A minibinder for a Herelleviridae ADP-ribose pyrophosphatase

The target is an ADP-ribose pyrophosphatase from Herelleviridae, possibly a single domain of the protein. Its binding site spans helices, strands and loops, and mixes nonpolar side chains with acidic and basic ones.

The target sequence: MNPKVISSEKLFKGAIFDLYRLSIKLANGVVANREIIKKSDSITMLVVNKDNKVLIEYEYRSPLYKTVAGFPAGLIKKDEDPYVTARRELQEETGLLVDPKAFKRVGIYTLSEGFTDERSHVFIVRLTKDNYKTVSTDFDDDEYIGDWKWVSLNSAENQVHSAAANLAIKEFRNISNK

The starting binder, 63 residues long: MKTIYDKLVEEIGFDSIKEVFDFIAKQMNEVGKKYGDKDWDKRWDDIERLAKEYVKKKKEEKQ

Co-folded model of the target and the binder:
């Protein structure tokens, strides 16, 4: 028989996630508890310029207790289309106001489905001489990004360790080899 | 350099880029339900059409 959720209890309401305890009747009839995190999906963007350099950022990641290299990313706000999120986050983090037609979603991936429903919407964003301009940044209090720079794809691959960013690199290499 | 934002302000008549962002955010929830990723250009064709209608109505209400 298919597993069935019997009950769901919210244990904690956080700023960016809610923690639940589920009671689940498993396929063998046993009832088990599972703690899960429900949160918004996110976006992750590989931004490549006309010189085939990719944009990396350095951001403090609290769960890792350190600053790491990564690609532009952000949470999708309630009722916000993922493409709108991608455009907004890129501008806020870098000042790049990019024509929305440049944003191509290449996949939606679960991040850690053993305990969270979060997915990352992975985009490739190709900049040309004609499809963007630089504007001033407008950071929210909790969205401040320190440094960013253009690096070679190989350098980015050596520095960036998030799963979503590495999936973006692999998709970009596949598209570029065709 | 003419992005779609420049066109919406300069040619269609939005008052500011912020108004354009707010308009797009509101409209994309419905337009996004209509089109998938492979039809992304059609999403923006719809947004441009709706933008023209929005600005036209706004100008008529000021007169």
């Amino acid at each position: 028989m298919n597993p069935k959720v019997i009950s769901s209890e919210k244990l904690f309401k956080g700023a960016i996630f809610d923690l639940y305890r589920l009671s689940i009747k498993l396929a063998n009839g046993v009832v088990a508890n599972r703690e899960i995190i429900k949160k918004s999906d996110s976006i992750t963007m590989l931004v490549v310029n006309k010189d085939n350099k990719v944009l990396i950022e350095y951001e403090y990641r609290s769960p890792l207790y350190k600053t790491v290299a990564g690609f532009p990313a952000g949470l999708i706000k309630k009722d916000e289309d993922p493409y709108v999120t991608a455009r907004r986050e890129l501008q806020e983090e870098t000042g790049l106001l990019v024509d929305p037609k440049a944003f191509k979603r290449v996949g939606i991936y679960t991040l850690s489905e053993g305990f969270t429903d979060e997915r990352s919407h992975v985009f490739i964003v190709r900049l040309t001489k004609d499809n963007y301009k630089t504007v001033s940044t407008d950071f929210d209090d909790d969205e401040y990004i320190g440094d960013w720079k253009w690096v070679s794809l190989n350098s980015a691959e050596n520095q960036v360790h998030s799963a979503a960013a590495n999936l973006a690199i692999k998709e970009f290499r596949n598209i570029s080899n065709k | 350099m003419k992005t779609i934002y420049d066109k919406l302000v300069e040619e269609i008549g939005f008052d500011s880029i912020k108004e354009v962002f707010d308009f797009i955010a509101k409209q994309m929830n419905e337009v996004g339900k209509k089109y998938g990723d492979k039809d992304w250009d059609k999403r923006w064709d719809d947004i441009e059409r709706l933008a023209k209608e929005y600005v036209k109505k706004k100008k008529e209400e000021k007169q």

The structures here are computer models, and every effect on binding is predicted from them rather than measured.

The first trial is D37G. The binder's Asp37 sits in a loop, where it hydrogen-bonds to target Tyr83, forms a salt bridge with target Arg105 and rests against both. Does the mutation leave binding unchanged? No, predicted binding goes down. The variant cannot be placed reliably on the target, perhaps because glycine removes the side chain and loosens the loop.

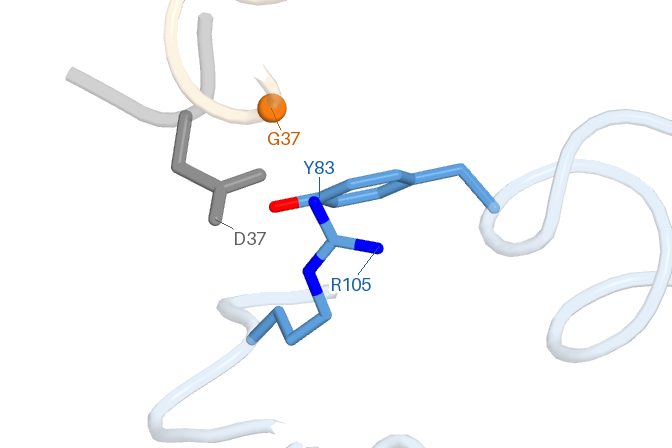
D37G beside target Tyr83 and Arg105, with the old side chain in gray, the new residue in orange and target residues in blue. Throughout, dashed lines are the polar contacts of just the one model drawn; the discussion ignores those that don't recur across predictions.

D37L swaps the same aspartate for a hydrophobic side chain. Is binding better or worse? Neither, it is predicted to be about equal, and Asp37 stays. Leu37 still lies against target Tyr83, which suggests that nonpolar packing can make up for the lost polar bonds.

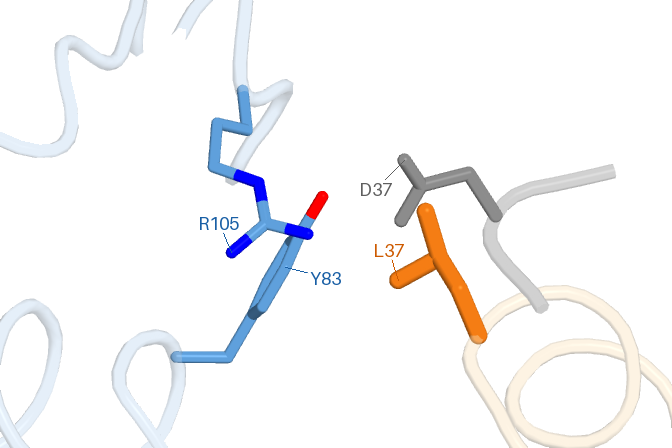
D37L with target Tyr83 and Arg105.

In the binder's first helix, Asp6 forms a salt bridge with target Lys133. Is it true that D6K makes a weaker binder? Yes, it is predicted to be weaker. No dependable pose emerges, but a lysine facing another lysine would plausibly turn attraction into repulsion.

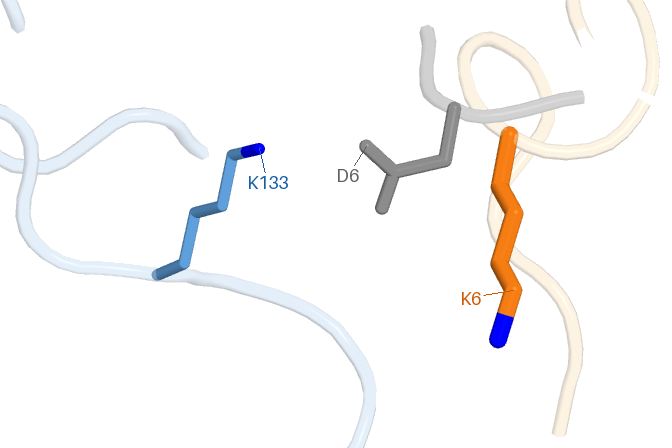
D6K with target Lys133.

Would you expect D6Q, which replaces that salt-bridging aspartate with a neutral amide, to help? No, it should hinder engagement, and the pose is again uncertain. Since neutral and positive replacements both lose ground, the negative charge itself seems to matter.

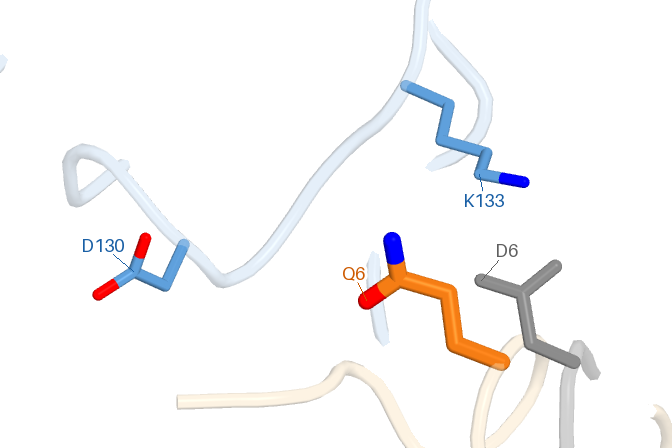
D6Q with target Asp130 and Lys133.

Arg43, in the binder's third helix, pairs with target Asp81 in a salt bridge and leans on target Tyr83. What does R43E do to binding? Computed binding weakens, so the starting design stands. There is no reliable pose to inspect, though repulsion from Asp81 is a reasonable guess.

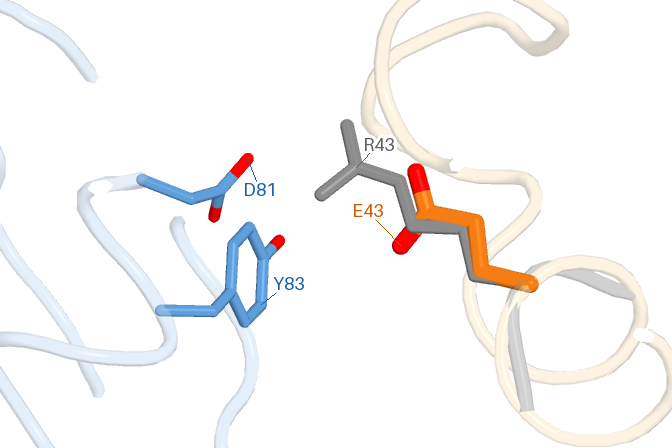
R43E with target Asp81 and Tyr83.

Asn29, in the binder's second helix, hydrogen-bonds to the backbone of target Asp79. Does N29L leave binding unchanged? No, predicted binding goes up, making this the best design so far. Leu29 packs against target Asp79 and Glu80. Elsewhere, binder Thr3 reaches target Lys133, and binder Ile4 gains a backbone hydrogen bond to target Asp99. Leucine favors a helix more than asparagine does, and even acidic residues offer carbon atoms to pack on, so both effects may contribute.

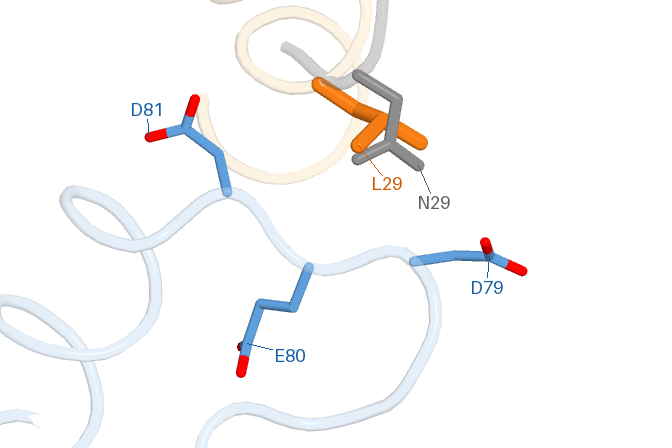
N29L with target Asp79, Glu80 and Asp81.

With Leu29 in place, binder Arg43 touches only Tyr83 on the target. Does R43N leave binding better or worse than in the best design so far? Far worse, by prediction, and the binder finds no convincing placement. Asparagine lacks both the reach and the charge of arginine, and either loss could be responsible.

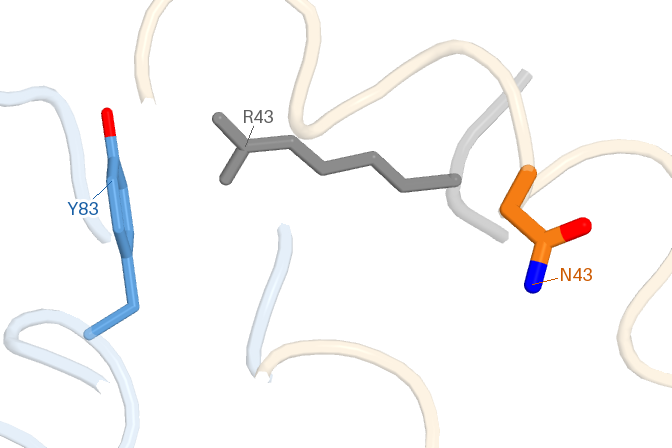
R43N with target Tyr83.

The next trial repeats R43E, now in the Leu29 design, replacing the arginine that rests on target Tyr83. Is it true that this weakens the binder? Yes, the predicted loss is large. The pose is unresolved, but an acid probably fits poorly near the target's acidic loop.

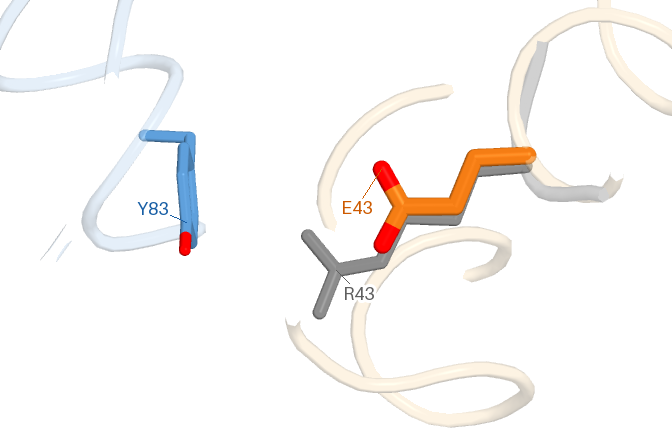
R43E with target Tyr83.

Phe21, in the binder's second helix, contacts target Arg87, Gln91, Leu97 and Phe139, and makes a backbone hydrogen bond to Arg87. Would you expect F21Q to help? Yes, it should, and it joins N29L in the best design so far. Gln21 still lies against Arg87 and now hydrogen-bonds to Gln91, so an amide may suit these polar neighbors better than a ring. Other contacts shift too. Binder Ile17 picks up target Leu97, binder Thr3 moves from target Tyr132 and Lys133 to Asp99 and Asn131, and binder Tyr5 loses a hydrogen bond to the backbone of target Val98.

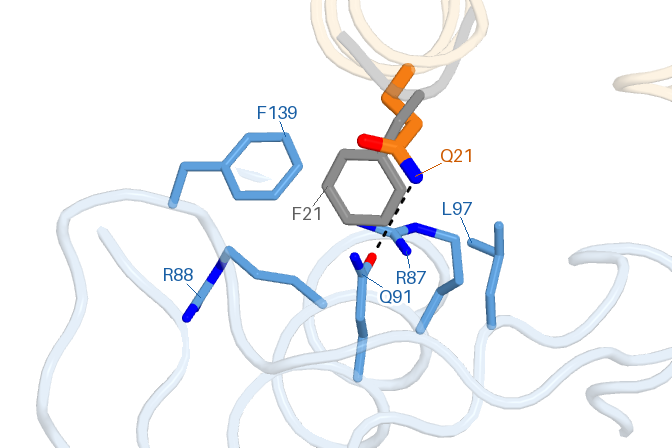
F21Q with target Arg87, Arg88, Gln91, Leu97 and Phe139.

Trp40, in the binder's third helix, spreads across target Tyr83, Lys101, Phe103 and Lys104 and hydrogen-bonds to the Lys101 backbone. What consequence does W40L have? Modelled binding strengthens, and the mutation is carried forward. Leu40 keeps only the Tyr83 and Lys104 contacts, while binder Leu29 lets go of target Glu80. These contacts do not explain the gain, though leucine may simply be easier to accommodate.

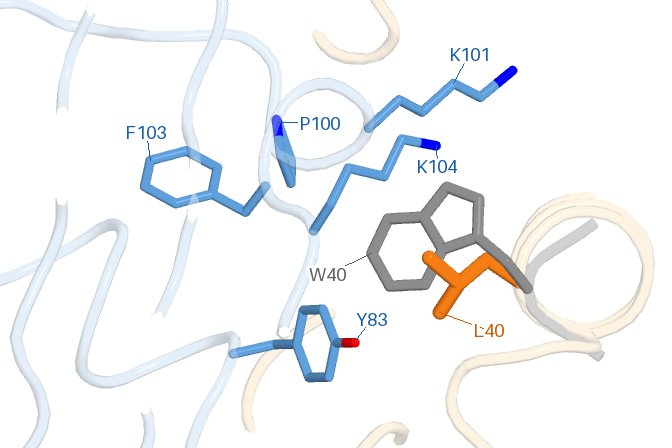
W40L with target Tyr83, Pro100, Lys101, Phe103 and Lys104.

R43Q puts a fairly long, neutral side chain where the binder's arginine meets target Tyr83. Is binding unchanged? No, it is predicted to fall sharply, with no trustworthy pose. Glutamine is longer than asparagine yet also fares badly, which points toward the missing charge.

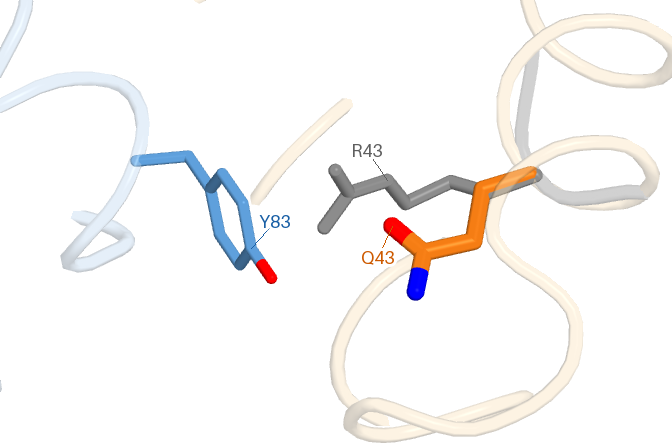
R43Q with target Tyr83.

Gly32, in the binder's second helix, only grazes target Asp81. Does G32A leave binding better or worse? Much worse, according to the prediction. Alanine usually stabilizes a helix, so the trouble may be a lack of room for its methyl group, but the pose is too uncertain to confirm that.

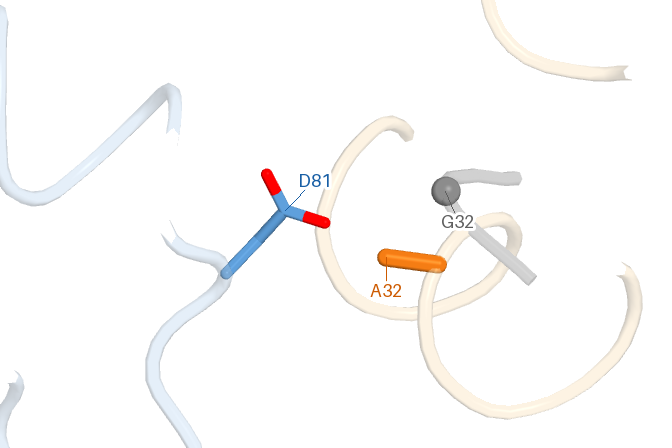
G32A with target Asp81.

Ile24, in the same binder helix, has only marginal contact with target Pro100. Is it true that I24Y makes a weaker binder? Yes, computed binding weakens. Tyr24 settles onto Pro100 while binder Ile4 loses its hold there. Binder Thr3 returns to target Tyr132 and Lys133, and binder Tyr5 regains its bond to target Val98. The larger ring may be winning its contact by displacing the start of the binder chain.

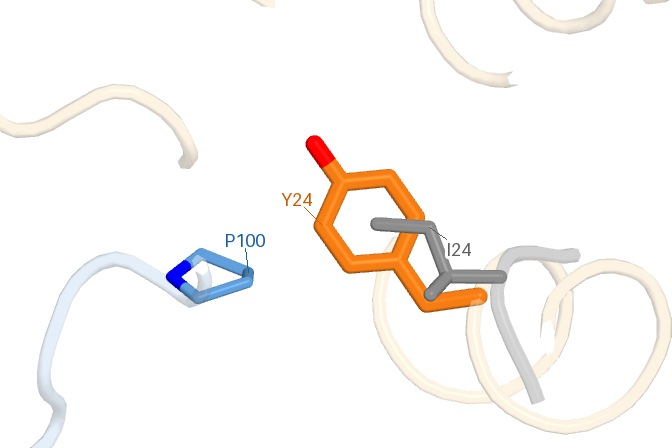
I24Y with target Pro100.

Would you expect R43K, which exchanges the binder's arginine on target Tyr83 for lysine, to help? No, predicted engagement is about the same, and Arg43 stays. Lys43 hardly reaches Tyr83, yet it holds up where asparagine, glutamine and glutamate do not. Positive charge therefore seems to count for more than packing here.

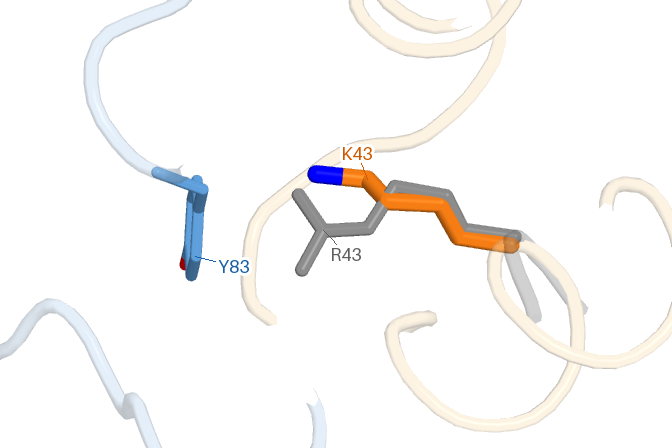
R43K with target Tyr83.

Binder Leu40 rests against target Tyr83 and Lys104. What does L40A do to binding? It becomes far weaker in the prediction. Ala40 makes no lasting contact with the target, and among other shifts binder Tyr5 loses a hydrogen bond to target Arg87. Alanine is probably too small to fill the space.

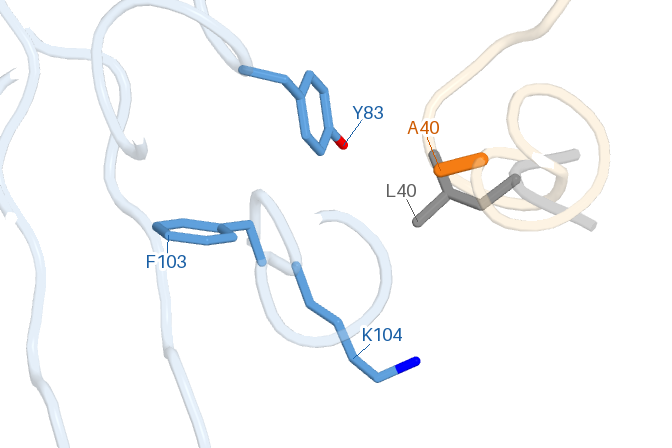
L40A with target Tyr83, Phe103 and Lys104.

Lys2, in the binder's opening loop, just brushes target Asp99. Does K2E leave binding unchanged? No, predicted binding drops steeply. Glu2 lightly touches target Asp130, and binder Thr3 trades target Asp99 and Asn131 for Tyr132. Charges act at a distance, so the nearby aspartates may repel the glutamate despite so little contact.

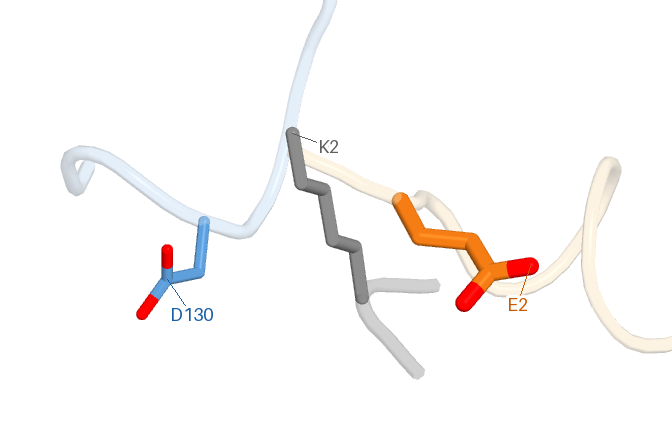
K2E with target Asp130.

L40R places a long, charged side chain where the binder's leucine meets target Tyr83 and Lys104. Is binding better or worse than in the best design so far? It is predicted to be far worse. Arg40 touches the same residues but brings its positive charge close to Lys104, the likely source of the penalty. Binder Tyr5 also loses its hydrogen bond to target Arg87.

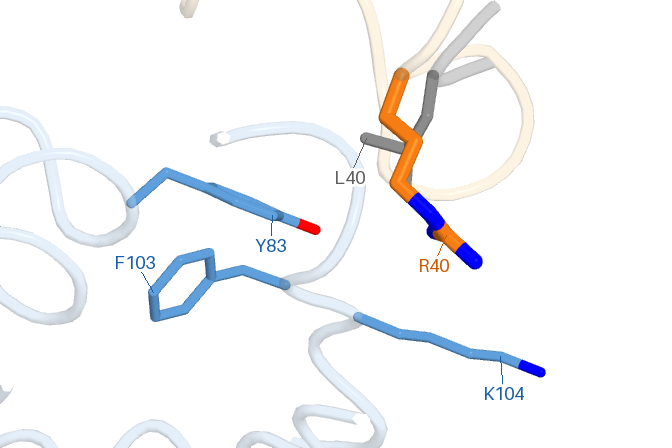
L40R with target Tyr83, Phe103 and Lys104.

The best design overall is F21Q/N29L/W40L, which has a confidently modelled interface and is predicted to bind far better than the start.

Its sequence: MKTIYDKLVEEIGFDSIKEVQDFIAKQMLEVGKKYGDKDLDKRWDDIERLAKEYVKKKKEEKQ

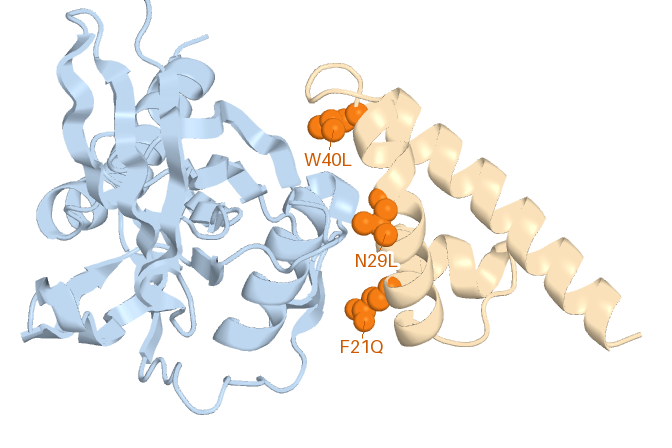
The whole final complex, with the target in pale blue, the binder in pale orange and the side chains changed by F21Q/N29L/W40L as orange spheres.

The predictions favor a binder that covers the target's nonpolar patches. Binder Ile4, Tyr5 and Trp44 gather around target Pro100, binder Tyr5 and Ile17 cover target Leu97, and binder Ala25 and Met28 meet target Val84, although no trial tests these binder positions. Among those tested, the preference is for a hydrogen-bonding glutamine at 21, leucine at 29 and a medium-sized hydrophobic side chain at 40. Position 37 accepts either aspartate or leucine next to target Tyr83.

Around that packing, the predictions favor complementary charge, with the binder carrying lysine at 2, aspartate at 6 and arginine or lysine at 43. They argue against acids at 2 and 43, neutral amides at 6 and 43, and positive charge at 6 and 40. Size matters in the models too, so avoid adding bulk at binder positions 24 and 32 or stripping it away at 37 and 40.